The binder covers a mostly helical surface of a TIGR02444 family protein from a Pseudomonadales bacterium. It spans two helices near the N-terminus, the short loop joining them, and later helical segments rich in lysine and arginine.

Target: MSAHESFWDYSCRVYALPGVSTLCLRLQNEHGQDVNMLLFAAWFAGTRGELSDALLQQALAFSQSWAGAVVRPLRGARGWLKETLEDLSPVSTLERDGMQELRTQIKALELRTEQYQQTRLEALVSDVVQALTARQQQHAMSVNLQRVAACYTQPSPALQEALSALCSALASA

Starting binder, a nanobody: QVQLVESGGALVQPGGSLRLSCAASGFTLDYKITRWYRQAPGKEREWVAGMLDFSPPTSYEDSVKGRFTISRDDARNTVYLQMNSLKPEDTAVYYCNVEDDDQYWGQGTQVTVSS

Predicted starting complex, target first:
């Protein structure tokens, strides 16, 4: 990974890898996680190592407020439209097309609010990178992911398994 | 009705090139993850390449880096896989995969690299 890869470019790159999107969705939907915070933890580990307590708290304070007020409500609306479109009996094509178009526009906005979250998180991070060995990067990633996850939900074997799988999937990038 | 149709698979000599296409209908590729997988005879399906709609970063399996390029054409709602310097080991059925909330697969196109 280049030391100059932006947080957003990193996220897009790893999301295209096999398994990453599925694991992130599982962590989000089954374990109450904020995927942008998990990806922030992994991105930071690769170039700067372990998150400081101060940085983690700044990132968390912003992300919980932003995701709660903006990202999740849009995701909820998009999800409702998906279920409604799947459940519709034969109805007019105009009605179905209108709802589908709105769902597409909401998806676009949801994505932009996630990108904005990443921009705000990246702004907290200094431009100074560290020379880290692959082993140091892997260790920092495991530690960072666990610390972020603990802010959102209680530990469990299922959570640990999902975090470990995510860490492994990201490390092979 | 969502449909993905791959095309462009052929018989080609080692060192040759092919471009695979995956045409999407029933939805747009906007804000979706697109990937190529391949399955050689008697082997499990393996990931080859992936990209998101809105970002230049692309990802590749190590054995194809520098030889294969994933791209897309929004006007044609189509994903491409440009395959250069083909090797016999690249022989497989190639599958297009598109993901949003759900996953969608094409039926595959056969690529054969043989002397």
């Amino acid at each position: 990974m280049s030391a100059h890869e932006s947080f957003w470019d990193y996220s897009c790159r790893v999301y295209a890898l096999p398994g990453v999107s599925t694991l992130c969705l599982r962590l989000q939907n089954e374990h109450g996680q904020d995927v942008n915070m998990l990806l922030f933890a992994a991105w930071f580990a690769g170039t700067r190592g372990e998150l400081s307590d101060a940085l983690l708290q700044q990132a968390l304070a912003f992300s919980q407020s932003w995701a709660g007020a903006v990202v999740r409500p849009l995701r909820g609306a998009r999800g409702w439209l998906k279920e409604t479109l799947e459940d519709l009996s034969p109805v007019s094509t105009l009605e179905r097309d209108g709802m589908q178009e709105l769902r597409t526009q909401i998806k676009a906005l949801e994505l932009r609010t996630e990108q904005y979250q990443q921009t705000r998180l990246e702004a907290l991070v200094s431009d100074v990178v560290q020379a880290l060995t692959a082993r140091q990067q892997q260790h920092a990633m495991s530690v960072n992911l666990q610390r972020v996850a603990a802010c959102y939900t209680q530990p469990s074997p299922a959570l640990q398994e999902a975090l470990s799988a995510l860490c492994s999937a990201l490390a092979s990038a | 009705q969502v449909q993905l149709v791959e095309s462009g698979g052929a018989l080609v000599q080692p060192g040759g090139s092919l471009r695979l296409s995956c045409a999407a209908s029933g939805f747009t590729l906007d804000y979706k993850i697109t990937r190529w997988y391949r399955q050689a005879p008697g082997k499990e399906r393996e990931w080859v390449a992936g990209m998101l709609d809105f970002s230049p970063p692309t990802s590749y399996e190590d054995s194809v880096k520098g030889r294969f390029t994933i791209s897309r054409d929004d006007a044609r709602n189509t994903v491409y896989l440009q395959m250069n310097s083909l090797k016999p080991e690249d022989t497989a059925v190639y599958y297009c995969n598109v993901e949003d909330d759900d996953q969608y697969w094409g039926q595959g196109t056969q690529v054969t690299v043989s002397s």

Residues are numbered sequentially along each chain, without an antibody numbering scheme. All structures and binding effects here come from computation, and none has been measured.

The first mutant is Y31D/M51I. The binder's Y31, in CDR1, rests against target K107, A108 and L111, while M51 in CDR2 grazes target A16. This variant's predicted affinity sinks far below that of the starting design. No reliable pose emerges, so explanation is guesswork, but aspartate may be a poor fit beside nonpolar alanine and leucine.

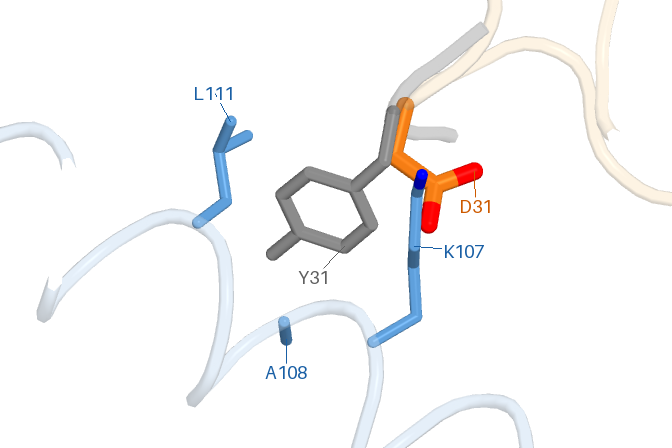
Y31D laid onto the earlier pose near target K107, A108 and L111, with the old side chain gray, the new one orange and target residues blue. The close-ups each come from a single predicted structure, whose polar contacts are dashed; the discussion ignores those that don't recur across predictions.

T28P/D30N edits two CDR1 residues that have no steady contact with the target. With both in place, the binder is predicted to outbind the starting design, and the edits are kept. P28 meets target Q100, and N30 brushes target T104. In CDR3, the binder's D100 gains salt bridges to target R103 and K107, while its D101 loses R103. Proline may stiffen CDR1, though neither edit can be credited alone.

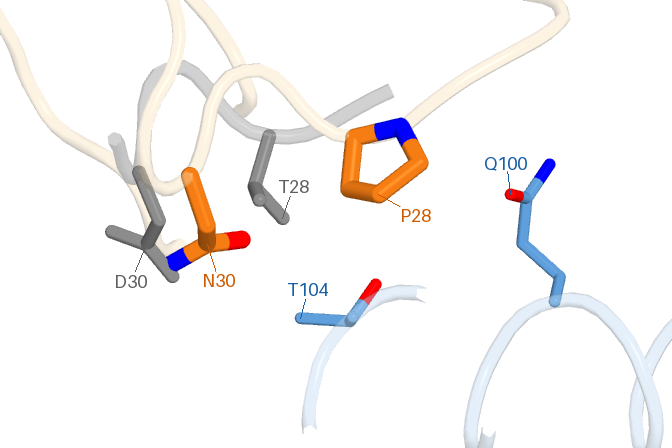
T28P/D30N beside target Q100 and T104.

P28L/R35S replaces the proline touching target Q100, along with a CDR1 arginine that hydrogen-bonds to target S21 and the backbone of Y15, A16 and L17. The change is predicted to hurt binding badly. L28 only skims target T104, and S35 only skims A16. Serine is probably too short to reach the backbone carbonyls that arginine serves.

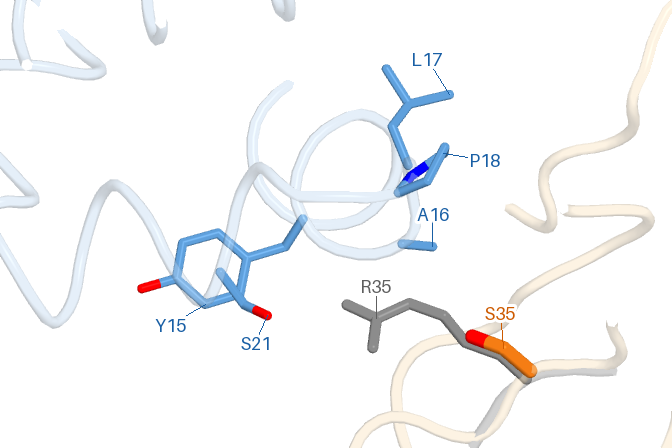
R35S near target Y15, A16, L17, P18 and S21.

R35L/D102E changes that same arginine and the binder's D102, which pairs with target K82 but lies near the like-charged E86. Introduce these edits and what you get is a steep decline in predicted binding. The model cannot place the binder with confidence. Leucine's inability to donate side-chain hydrogen bonds is a plausible cause.

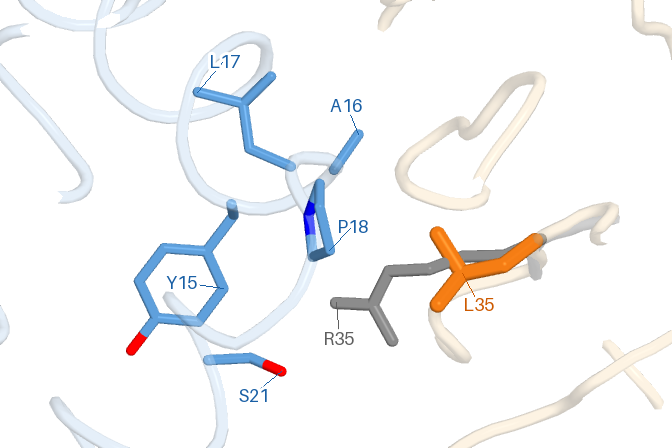
R35L near target Y15, A16, L17, P18 and S21.

Next is Y31V/P57V. The binder's Y31 now contacts target T104, K107, A108 and L111, with a backbone hydrogen bond to K107, and P57 in CDR2 lies against target D9 and R13. Binding is expected to increase relative to the best design so far, so both edits carry forward. V31 keeps the backbone bond and touches K107 and A108, V57 adds target C12, and the binder's D101 regains target R103. The aromatic ring seems dispensable, although the gain could come from either valine.

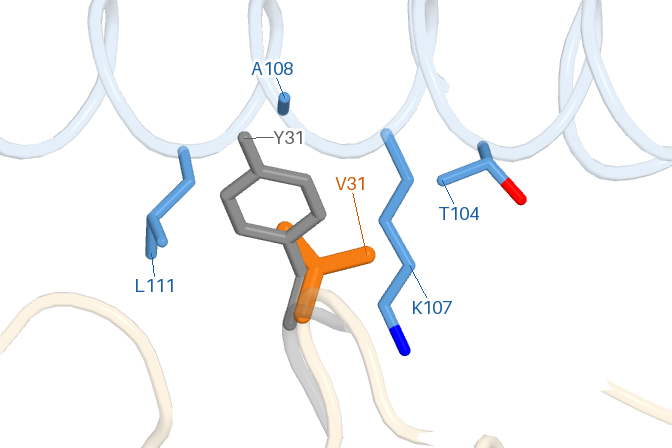
Y31V beside target T104, K107, A108 and L111.

P28S/V31L/D100E alters the binder's proline at target Q100, its valine at K107 and A108, and its aspartate bridging R103 and K107. The variant's predicted affinity rises above the best design so far, and it becomes the new baseline. S28 loses steady contact, L31 keeps valine's partners, and E100 retains both bridges while also lying against K107. Glutamate's extra methylene may suit the lysine's long stem. The gain comes despite the loss of salt bridges from the binder's D101 to target R78 and from D102 to K82.

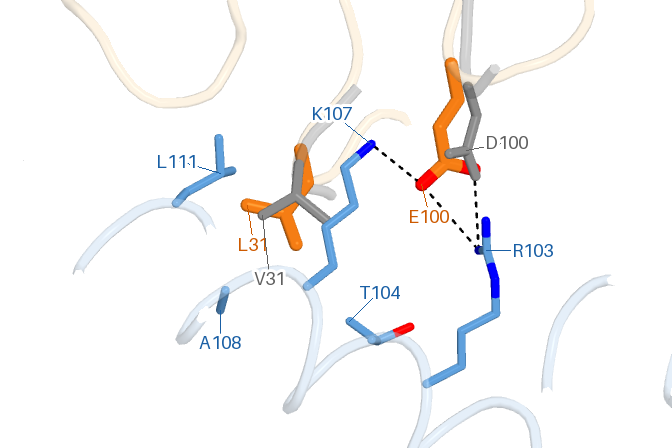
V31L/D100E near target R103, T104, K107, A108 and L111.

In R35F/D101S, the binder gives up the arginine bonded to target Y15, A16 and S21, and the aspartate that touches target K82 and pairs with R103. This mutant is predicted to fall far short of the best design so far. F35 merely leans on A16, S101 has no steady partner, and the pose shifts. The binder's W47, E99 and E100 also lose polar contacts, suggesting that the replaced residues help hold the whole interface in register.

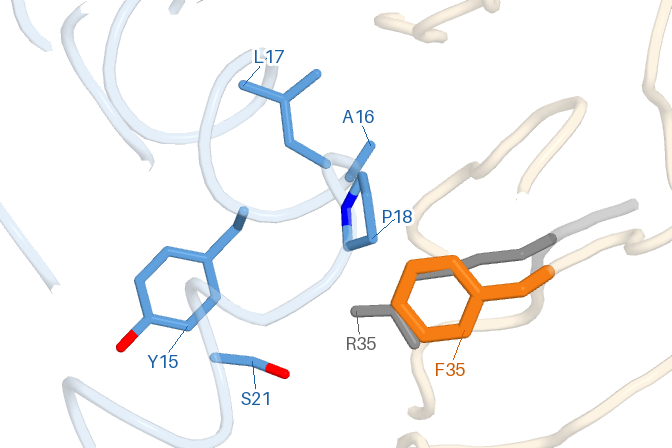
R35F near target Y15, A16, L17, P18 and S21.

G50P/T58R edits two CDR2 residues in light contact with target A16 and R13, respectively. The change is expected to weaken binding greatly. P50 presses against A16, and R58 finds no partner. The binder's framework residue W47 loses its hydrogen bond to the A16 backbone, and its S59 loses the one to R13. Proline may crowd a close fit or distort the strand.

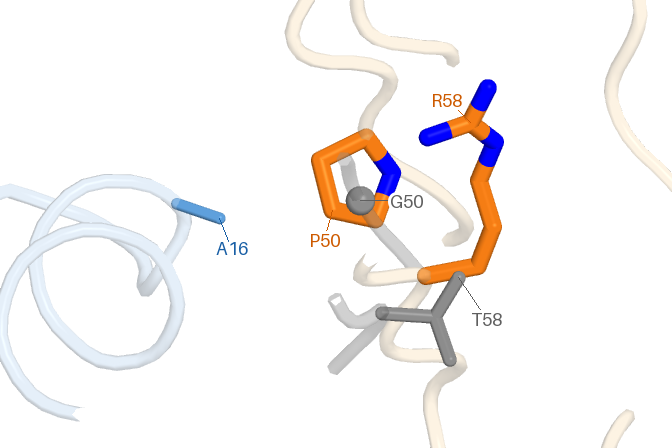
G50P/T58R with target A16.

R35M/D101Y again replaces the binder's arginine at target Y15, A16 and S21 and its aspartate at K82 and R103. Make these edits and the model predicts a large drop in binding. It finds no trustworthy pose. Methionine offers much of arginine's length without its hydrogen-bond donors, and tyrosine lacks aspartate's charge, so either could be responsible.

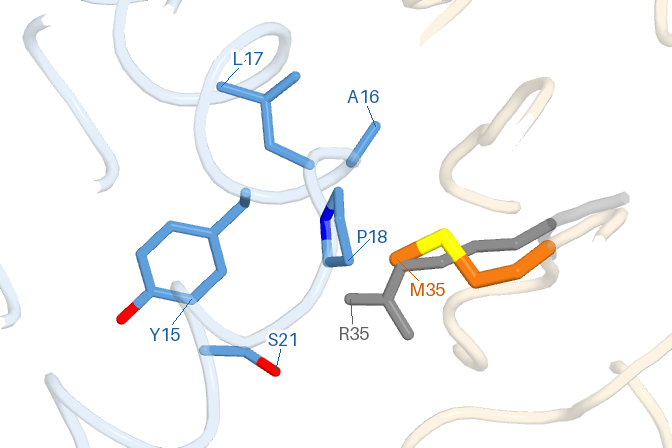
R35M near target Y15, A16, L17, P18 and S21.

G50S/M51V/D101A combines edits to two binder residues grazing target A16 with one to the aspartate at target K82 and R103. Binding is expected to decrease sharply relative to the best design so far. S50 hydrogen-bonds to the A16 backbone, but the binder's W47 loses its own bond there and its contact with target L17. V51 has no steady contact, and A101 touches K82 without a salt bridge. The new hydrogen bond apparently cannot repay these losses.

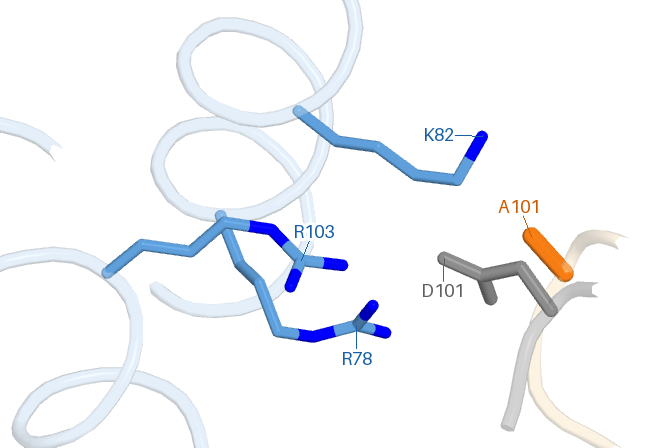
D101A near target R78, K82 and R103.

F54L/E99M changes a CDR2 phenylalanine nestled against target W8 and L111, and a CDR3 glutamate hydrogen-bonded to target S21. The variant's predicted affinity lands well below the best design so far. L54 keeps both neighbors and adds a backbone hydrogen bond to W8, while M99 touches target S21 and T22 without bonding. Losing the aromatic ring or the bond to S21 may matter, but the contacts leave the size of the drop unexplained.

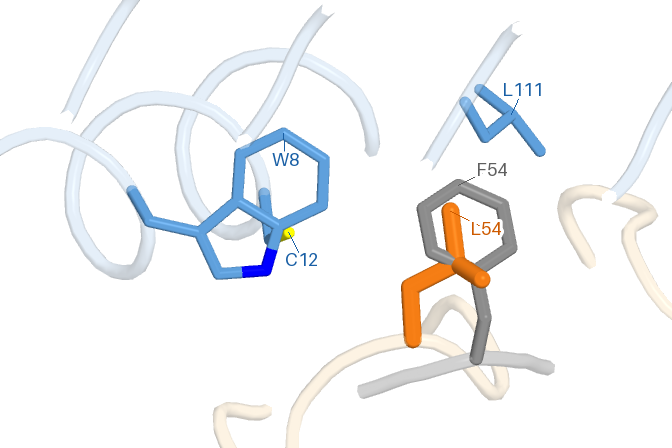
F54L beside target W8, C12 and L111.

In L29D/V57P/E100D, the binder's L29 starts without a steady partner, V57 touches target D9 and R13, and E100 bridges target R103 and K107. With these edits in place, the binder appears in the model to roughly match the best design so far, which stays unchanged. P57 contacts D9, C12 and R13. D100 loses both bridges, but D29 forms one with K107, perhaps compensating from another direction.

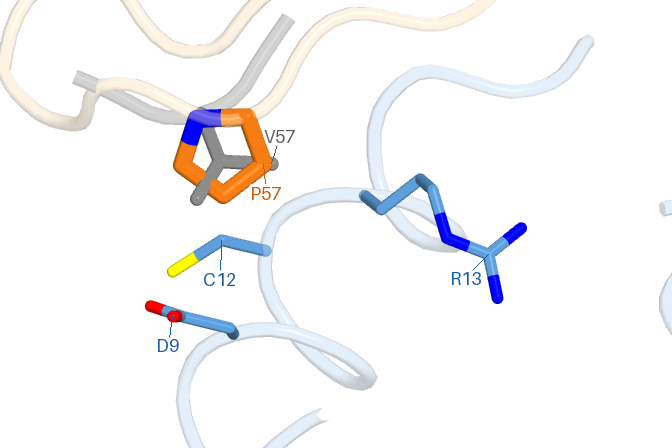
V57P beside target D9, C12 and R13.

L31Y/R35Q/V57A replaces the binder's leucine at target K107 and A108, its arginine at Y15, A16 and S21, and its valine at D9 and R13. The change is predicted to cost a great deal of binding. Y31 adds target T104 and L111, and A57 trades D9 for C12. Q35 only brushes target P18, and the binder's W47 loses its bond to A16. Since tyrosine served at position 31 before, the shorter, uncharged glutamine is the likelier culprit.

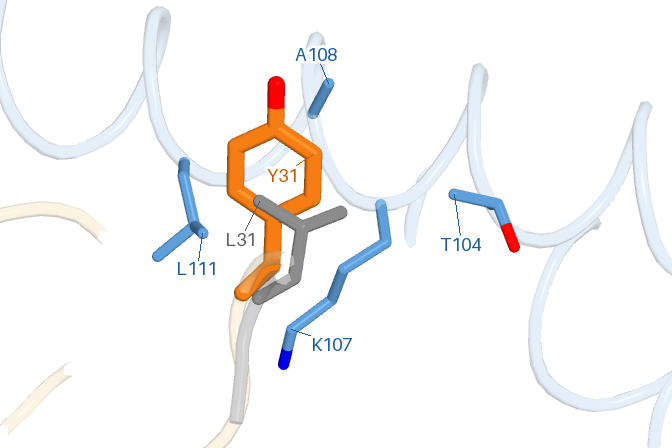
L31Y beside target T104, K107, A108 and L111.

S55Y/V57A/E100D edits the binder's serine at target C12, its valine at D9 and R13, and its glutamate at R103 and K107. Introduce this trio and the result is a marked decline in computed binding. Y55 spreads across target W8, D9 and C12 and hydrogen-bonds to D9, but A57 touches only C12 and D100 bridges only K107. The binder's W47 again loses its bond to A16. The bulky tyrosine may nudge the binder out of position.

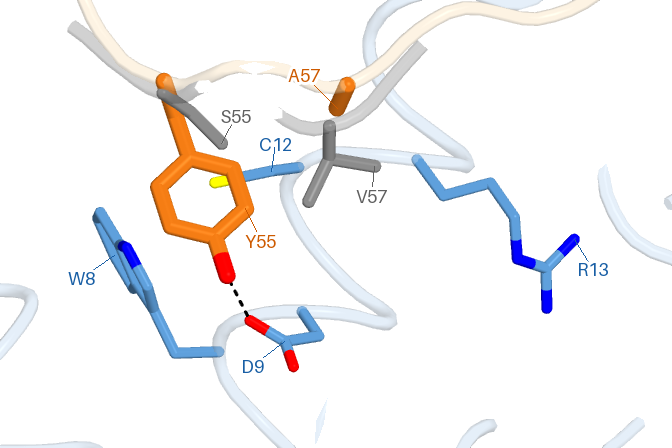
S55Y/V57A beside target W8, D9, C12 and R13.

G50A/E99Y/D101E changes the binder's glycine near target A16, its glutamate bonded to S21, and its aspartate at K82 and R103. Binding is expected to fall far below that of the best design so far. A50 contacts A16, Y99 lies against target S21 and L25 without the hydrogen bond, and E101 bridges target R78 and K82. The binder's R35 loses its bond to Y15, and W47 its bond to A16. That W47 bond disappears in every mutant at position 50, suggesting there is little room for a side chain.

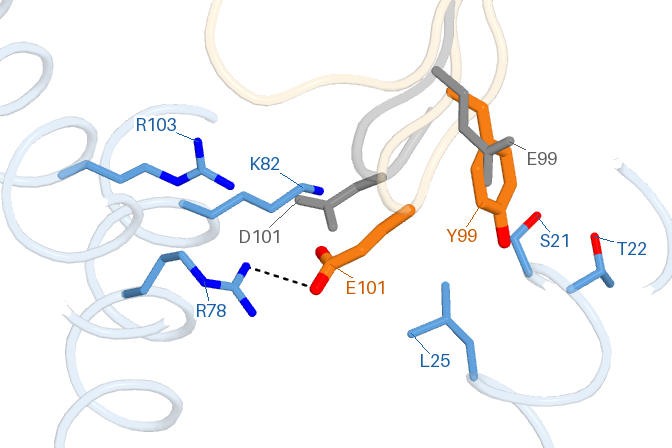
D101E/E99Y near target S21, T22, L25, R78, K82 and R103.

The best design overall is the one reached with P28S/V31L/D100E, which differs from the start by T28S/D30N/Y31L/P57V/D100E. It has a confidently modelled interface and is predicted to bind far better than the starting design.

Final binder: QVQLVESGGALVQPGGSLRLSCAASGFSLNLKITRWYRQAPGKEREWVAGMLDFSPVTSYEDSVKGRFTISRDDARNTVYLQMNSLKPEDTAVYYCNVEEDDQYWGQGTQVTVSS

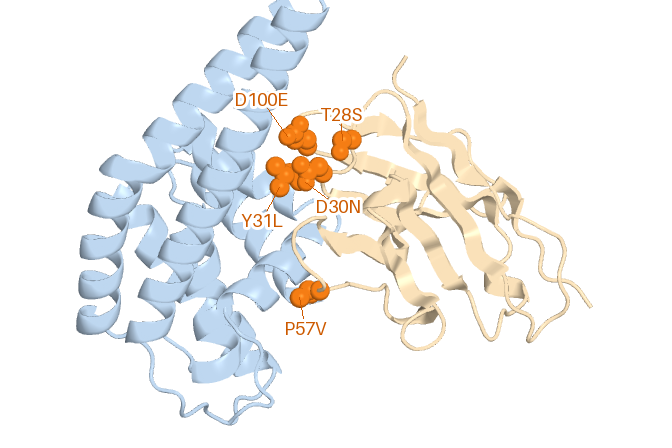
The final complex, with the target pale blue, the binder pale orange and side chains that differ from the start as orange spheres.

Above all, the predictions favor a binder that hydrogen-bonds to the target around Y15, A16 and S21. The binder's R35 and W47 do this, E99 adds a bond to S21, and G50 appears to leave room for the close approach. Every mutant replacing R35, G50 or E99 fares much worse, although each carries other edits too.

Around that core, the predictions favor nonpolar binder side chains: L52 at target C12, Y15 and A16, F54 at W8 and L111, and leucine or valine at position 31 beside K107 and A108. Valine or proline suits position 57, with a small S55 nearby and S59 bonding to the backbone of target R13. Target K82, R103 and K107 call for acidic partners, supplied by the binder's E100 and D101. The predictions discourage aspartate at 31, bulk at 50 or 55, loss of the charge at 101, and any new contact gained at the expense of the hydrogen bonds around target A16.